The surface this binder covers, on an oxygenase from Actinomycetes, is a stretch of largely hydrophobic strands and loops, with exposed backbone available for hydrogen bonding and charged side chains around it. The binder is a 71-residue minibinder.

Target sequence: MRDGRGIALDVSVDQCLHGSAMRWPSRIRHVAGTARNDLGLGAVLVRPDGIVVWAADHAPDRAAFEQAACQWFGGPASR

Starting binder sequence: PSRAAREAAAIRAFNDAMKELKAFMKKNGGNFTATGEISDEQRRIGEKIMRIVTRPENLPILGLKAVNDSQ

Predicted structure:
């Protein structure tokens, strides 16, 4: 069921994490789109073992996302 | 169950998980960043989200797309 990756779910209006989430292509599966229920969520980061480690409302901060991704998944891949 | 019923159940499960996450964030003062200690709530909510979005048939029903699966 799991493929050994974490999940970055980005449902923000502008999908603010698109460029940042691509920097962990082997560690983080990136799921994006617009949620059908507006609860004020922007994004969430989940570890491969199913633990929420970061979440942001309306306008996710890319720097905060990258800090969390670095902490839990290691440094980003070189371009 | 009918296809419409399965789709409605997927939407309901996703909306419930998002509501739980939002309530958890509110208890933490808004945005959330883990500091190393893991609560049961972080695990429970994350497991729900992962279970829902790892099924590829759920993504289009929820208006979602896996951005980097084709790498």
């Amino acid at each position: 069921m799991r493929d050994g990756r974490g999940i970055a779910l980005d449902v923000s209006v502008d999908q603010c994490l698109h460029g940042s989430a691509m920097r962990w292509p082997s560690r983080i599966r990136h799921v994006a789109g617009t949620a059908r229920n507006d609860l004020g969520l922007g994004a969430v980061l989940v570890r491969p073992d199913g633990i929420v480690v970061w979440a942001a409302d309306h306008a996710p901060d890319r720097a905060a996302f990258e800090q969390a991704a670095c902490q839990w998944f290691g440094g980003p891949a070189s371009r | 169950p009918s296809r419409a019923a399965r789709e409605a159940a997927a939407i309901r499960a996703f909306n419930d998980a998002m509501k739980e996450l939002k309530a958890f964030m509110k208890k933490n003062g808004g945005n959330f960043t883990a500091t190393g200690e893991i609560s049961d709530e972080q695990r429970r909510i994350g497991e729900k989200i992962m279970r829902i979005v790892t099924r590829p048939e759920n993504l289009p029903i929820l208006g979602l797309k896996a951005v980097n699966d084709s790498q």

The binder's first helix lies on target L9, L41 and V44. The following loop and second helix run along target G50 to D57, and a short strand and tail pair with target H30 and A32. All structures and binding changes here come from computation rather than experiment. Each mutant is made from the parent sequence, the best design up to that point.

## Mutant 1

True or false: N15Y+R43I and the parent sequence bind about equally? True, as predicted, so the parent stays. In the first helix, N15 only grazes target N37, whereas Y15 rests on target L39. In the second, I43 touches target I51 just as arginine does, suggesting that this contact needs no charge.

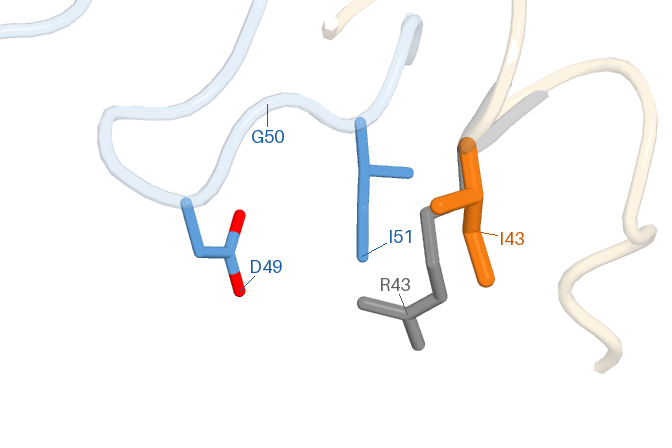
R43I beside target D49, G50 and I51, with the old side chain gray, the new one orange and target residues blue. Dashes in these pictures mark polar contacts in a single prediction; only those that persist from model to model count as bonds in the text.

## Mutant 2

Is G46V+E47R beneficial, detrimental or neutral? Detrimental, by a large predicted margin. The new valine in the second helix touches target V46 and V52, but R47 loses the backbone hydrogen bond to target G50, and binder Q42 and I45 release target V52. A side chain in place of glycine may prop the helix off the surface, though either mutation could be responsible.

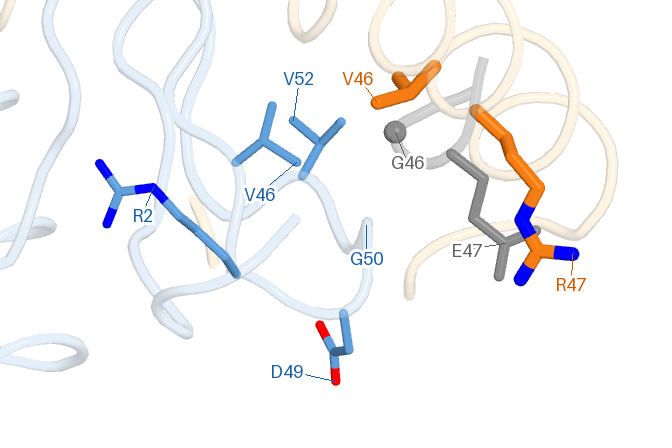
G46V+E47R with target R2, V46, D49, G50 and V52.

## Mutant 3

Does R43N+L64H raise, lower or preserve binding? It is predicted to preserve it. N43 still touches target I51. On the binder's strand, H64 gives up target L9 but keeps target V31 and G33 and hydrogen bonds to the backbone of target T34, plausibly an even trade.

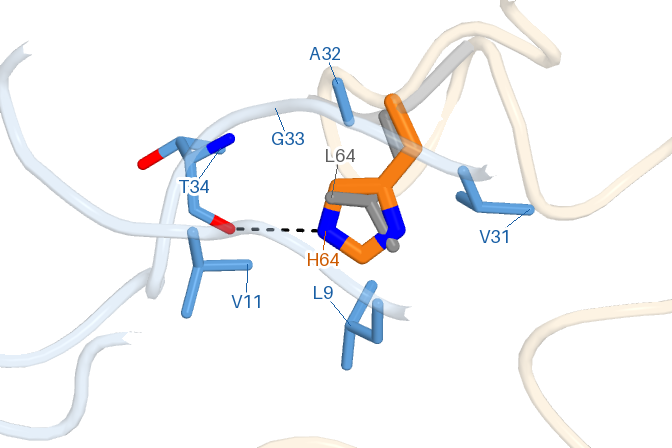
L64H among target L9, V31, G33 and T34.

## Mutant 4

Is A34M+T54D+V67Q+N68D harmful or helpful? Neither, in the prediction. Loop residue M34 extends to target I51, D54 forms a salt bridge with target R29, and Q67 hydrogen bonds to target H18. D68 pairs with target R5 but abandons bonds to the backbone of target I28 and H30. Exposed polar pairs compete with water, which may explain why they add so little.

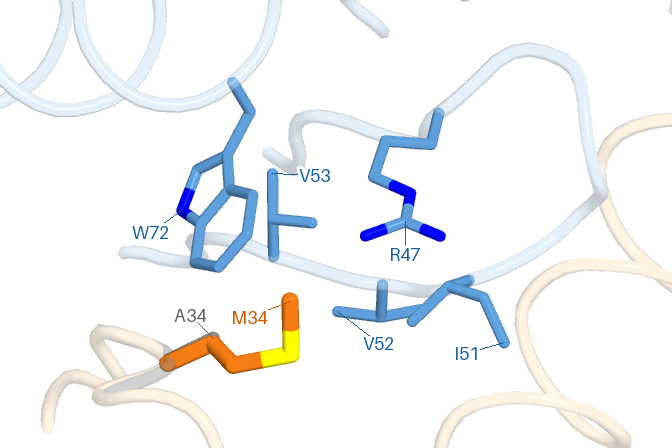
A34M near target I51, V53 and W72.

## Mutant 5

N31D+R43K binds about as well as the parent sequence: true or false? True, by computation. Loop residue D31 retains the contact with target A56 and the bond to the backbone of target D57, although it brings like charges together. K43 takes over arginine's contact with target I51.

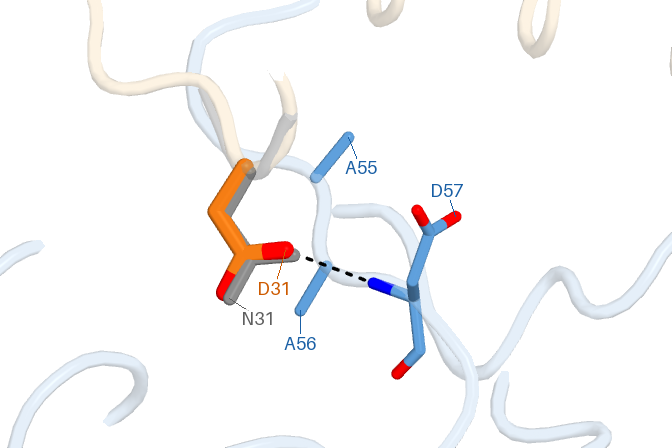
N31D next to target A55, A56 and D57.

## Mutant 6

Which label fits G46F+K65A: beneficial, detrimental or neutral? Detrimental, with far weaker predicted binding. A65 keeps its bond to target A32, which uses only backbone atoms. F46 meets target V52, while the first helix loses contacts with target L9 and V44. The ring, placed where glycine lies close to the target, is the likelier cause.

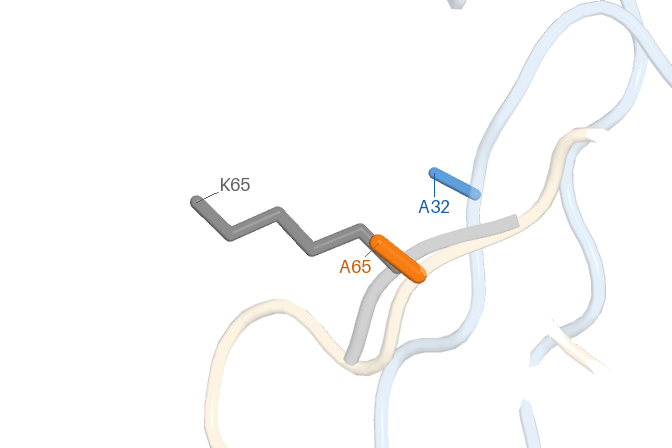
K65A opposite target A32.

## Mutant 7

Is binding raised, lowered or preserved by F14Y+N15D+M18L+D69E? Raised, the prediction says, and this mutant becomes the parent sequence. In the first helix, Y14 moves from target L9 to R36, and D15 forms a salt bridge with target R36 and a hydrogen bond to target N37. L18 keeps target L41 but leaves L9. In the tail, E69 loses the salt bridge to target R29. Elsewhere, binder K19 reaches target L39 and binder K22 pairs with target D57. Better charge matching along the helix may outweigh the losses, but no mutation is isolated.

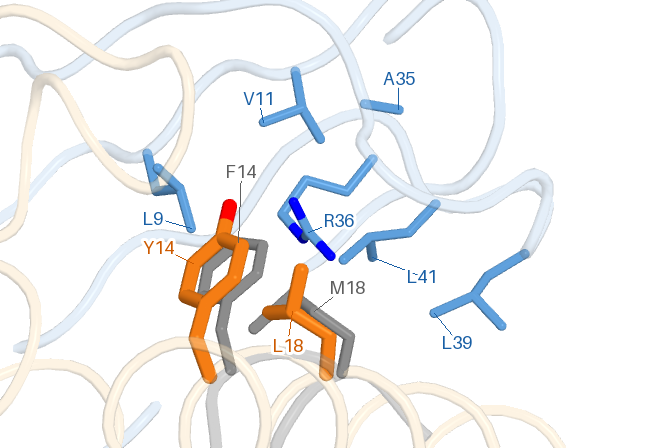
M18L and F14Y with target L9, R36, L39 and L41.

## Mutant 8

Does N31S+A34T+G46A+L64I help or harm? It harms predicted binding severely. In the parent, N31 and A34 bond to the backbone of target D57 and V53, G46 sits by target V52, and L64 covers target L9 and V31. The mutant cannot be placed reliably, so contacts offer no explanation, but it shares the loss of G46 with mutants 2 and 6.

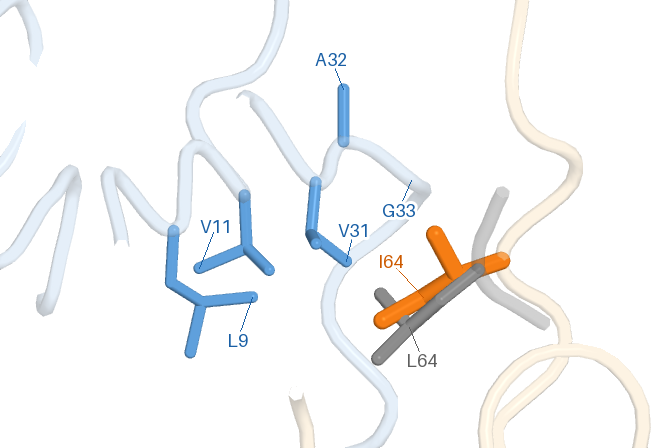
L64I, laid onto the earlier design's pose, near target L9, V31 and G33.

## Mutant 9

True or false: K19W+E69F leaves binding about where it is? True, as modelled. W19 touches target L39 as lysine does. F69 replaces an unengaged tail glutamate and spreads over target H18, A21, M22, P25 and H30. Its binder neighbours V67 and N68 lose contacts, however, perhaps cancelling the gain.

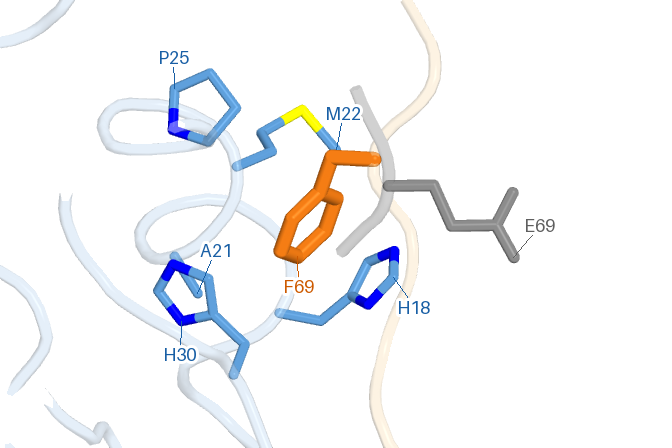
E69F against target H18, A21, M22, P25 and H30.

## Mutant 10

Would you call Y14M+I38Y+G63Y+L64V beneficial, detrimental or neutral? Detrimental, by prediction. M14 swaps target R36 for L9, Y38 stays on target I51, and Y63 gains target A32. The shorter V64 loses target L9, V31 and G33, and binder V67 comes away from target H30 and A32. Disturbed pairing along the strand and tail is a likely reason.

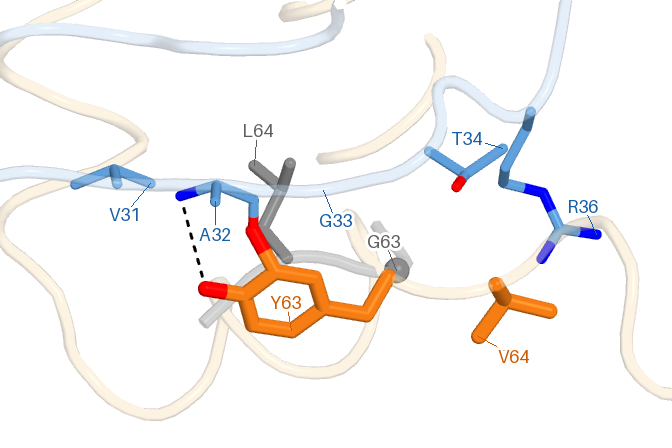
L64V and G63Y by target V31 to T34, with the old binder laid onto the new pose.

## Mutant 11

Will Y14R+N31D+G46R+I61T raise, lower or preserve binding? It lowers predicted binding sharply, leaving no trustworthy placement from which to read contacts. In the parent, Y14 rests on target R36 and I61 skims it. R14 could repel that arginine, and R46 probably lacks room beside target V46 and V52.

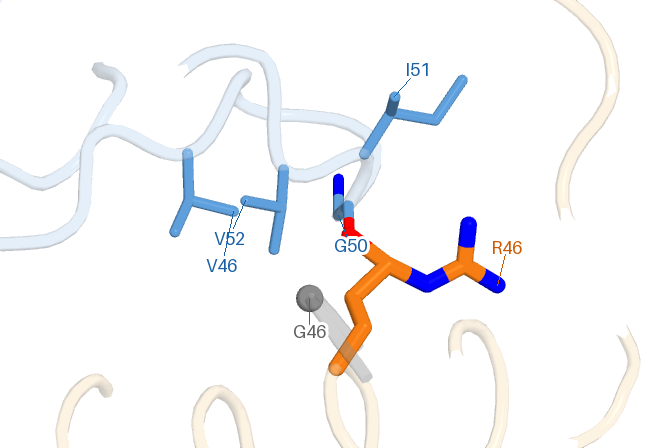
G46R with target V46, G50, I51 and V52.

## Mutant 12

Is L21F+A66L helpful or harmful? Harmful, the prediction suggests. F21 keeps leucine's contacts with target L41, V44 and A55 and adds V52, while strand residue L66 settles on target R29. Yet binder Y14 leaves target R36, binder D15 loses target N37, and binder A34 loses target W72. The larger ring may shift the first helix.

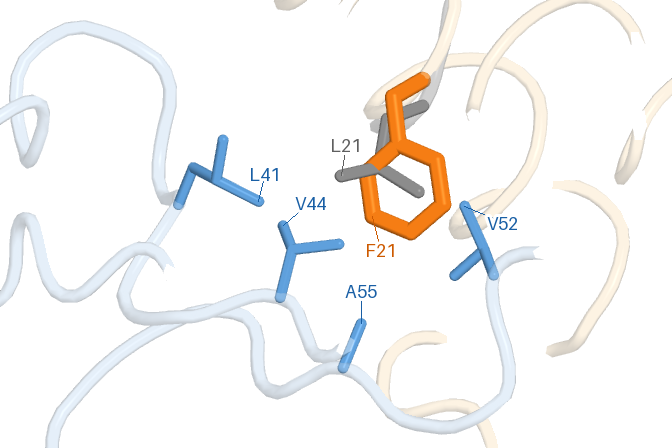
L21F among target L41, V44, V52 and A55.

## Mutant 13

G46I+L62R and the parent sequence bind about equally: true or false? False; the mutant is predicted to bind far worse. Position 62, in the third helix, hardly reaches the target before or after. I46 presses on target V44 and V52, while binder F32 loses target V53 and binder K22 loses target D57. Again, bulk at 46 seems to displace other contacts.

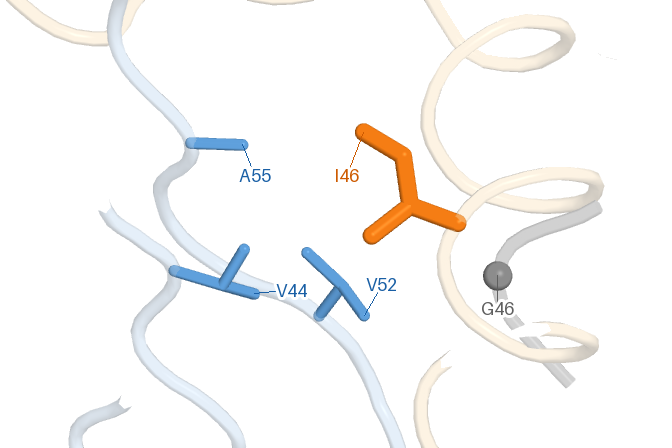
G46I by target V44, V52 and A55, with the old binder laid onto the new pose.

## Mutant 14

Beneficial, detrimental or neutral: which describes L21F+A66R? Detrimental, as computed. R66 touches target R29 and V31, which alanine only brushes, but puts positive charge near target R5 and R29. F21 again adds target V52, and the losses of mutant 12 recur. That points to the shared phenylalanine, although both mutants also enlarge position 66.

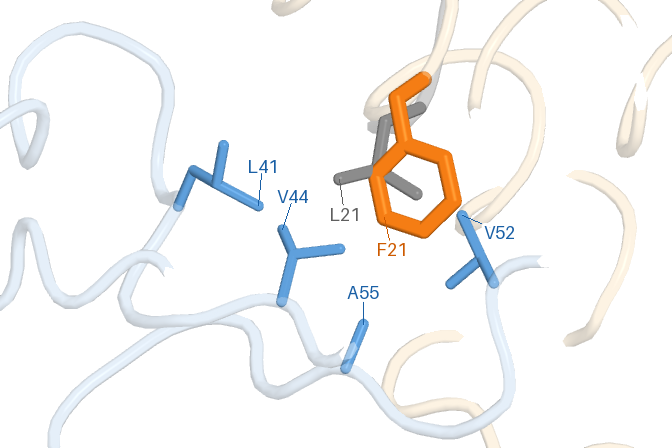
L21F with target L41, V44, V52 and A55.

## Mutant 15

Does T54E+L64S strengthen, weaken or preserve binding? Predicted binding is preserved. Position 54, in the second helix, remains at the fringe of the interface. S64 loses target L9, V31 and G33, and binder K65 loses its backbone bond to target A32. A new backbone bond from binder L62 to target T34 may compensate. Leucine at 64 appears dispensable, so losing its contacts is unlikely to explain mutant 10 alone.

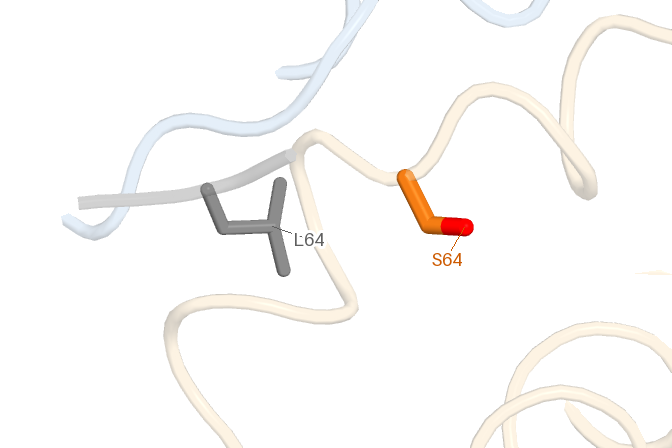
L64S, with the old binder laid onto the new pose and no target residue near enough to draw.

## Mutant 16

Is F32Y+A34V+I38N+V67I harmful or helpful? Harmful, according to the prediction. Y32, V34 and I67 keep their backbone bonds, but Y32 trades packing against target V53 for A55, V34 loses target W72, and I67 loses target H18. Polar N38 lets go of target I51. Thinner hydrophobic coverage by the central loop is a reasonable explanation, without singling out one mutation.

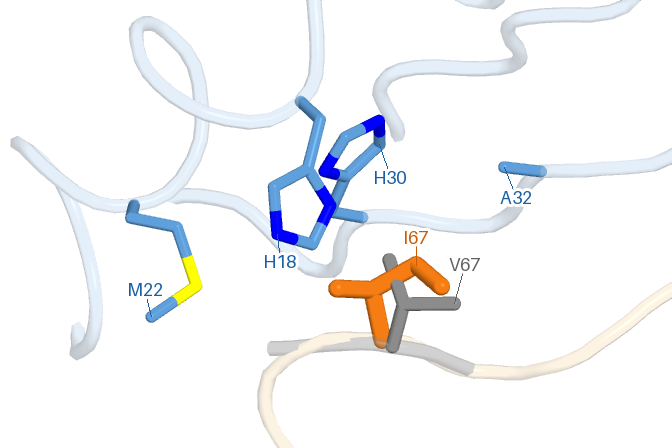
V67I near target H18, M22, H30 and A32.

## Mutant 17

True or false: G46Y+G63L binds about as well as the parent sequence? False; predicted binding is far worse. In the parent, G46 just grazes target V46, G50 and V52, and loop residue G63 skirts target A32 to T34. No dependable complex emerges for the mutant, but the earlier replacements of G46 make the tyrosine the main suspect.

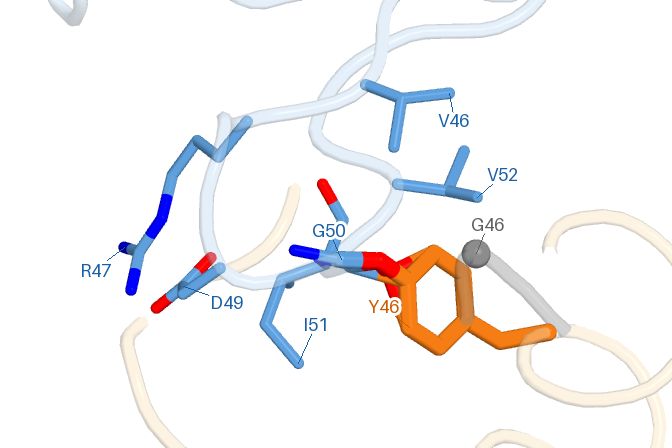
G46Y beside target V46, G50, I51 and V52.

## Mutant 18

Is D15T+L21A+Q42V+K65Q best labelled beneficial, detrimental or neutral? Detrimental, as modelled. T15 gives up the salt bridge to target R36 and the bond to N37, and A21 is too short to reach target L41, V44 and A55. V42 keeps its backbone pairing with target V52 but lacks glutamine's side-chain bond. Q65 still pairs with target A32. Any of the losses could contribute.

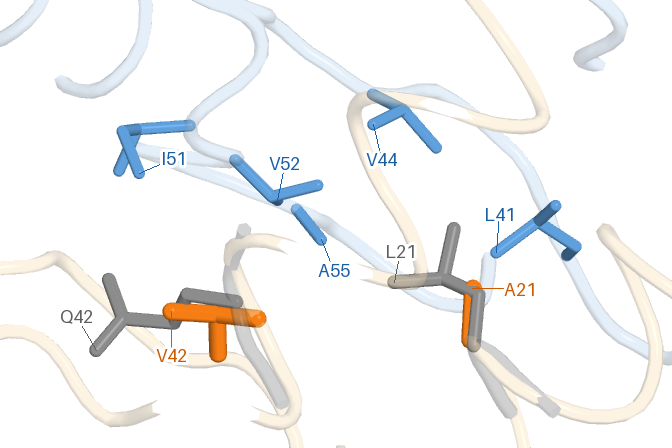
Q42V and L21A with target L41, V44, I51, V52 and A55.

## Mutant 19

Does L59K+V67L raise, lower or preserve binding? It raises predicted binding, and both mutations are kept. Tail residue L67 holds target H30 and A32 and reaches target A21 in place of H18. In the third helix, L59 only skims target R29 and V31, and K59 makes no lasting contact. Binder L18 also gains target R36 and L39, as binder Y14 leaves R36. Leucine may fit the tail's site better, and lysine may suit an exposed position, but their effects are not separated.

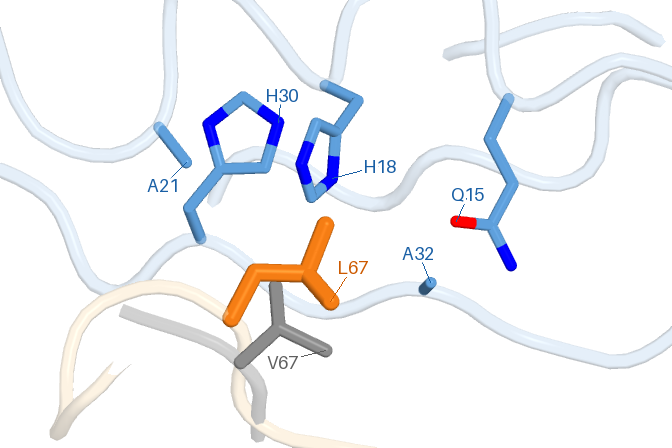
V67L among target H18, A21, H30 and A32.

## What the target wants

The best design is mutant 19, which carries F14Y+N15D+M18L+L59K+V67L+D69E and is predicted to bind better than the start, with a confidently modelled interface.

Final sequence: PSRAAREAAAIRAYDDALKELKAFMKKNGGNFTATGEISDEQRRIGEKIMRIVTRPENKPILGLKALNESQ

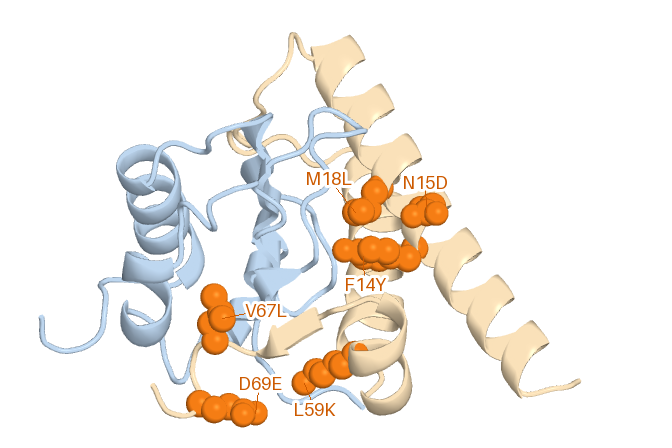
The final complex, with the target pale blue, the binder pale orange and side chains that differ from the start as orange spheres.

The predictions favor a binder that lies close enough to pair backbones. Binder F32, A34, Q42 and E47 bond to target A55, V53, V52 and G50, while binder G63, K65 and L67 bond to target T34, A32 and H30. Glycine at binder position 46 appears to permit this approach: every mutant replacing it, even with alanine, fares far worse, though each carries other mutations too.

On the first helix, they favor leucines at 18 and 21 over target L41 and its hydrophobic neighbours, flanked by an acid at 15 for target R36 and a base at 22 for target D57. The central loop does well with hydrophobic F32, A34 and I38, and the tail with leucine at 67. Binder positions 43, 54 and 69 tolerate varied side chains.

The predictions argue against any side chain at binder position 46 and, less firmly, against enlarging or shrinking L21, adding bulk at 63 or 66, or making 38 polar. An added contact seems worth little on this surface if it pushes existing ones apart.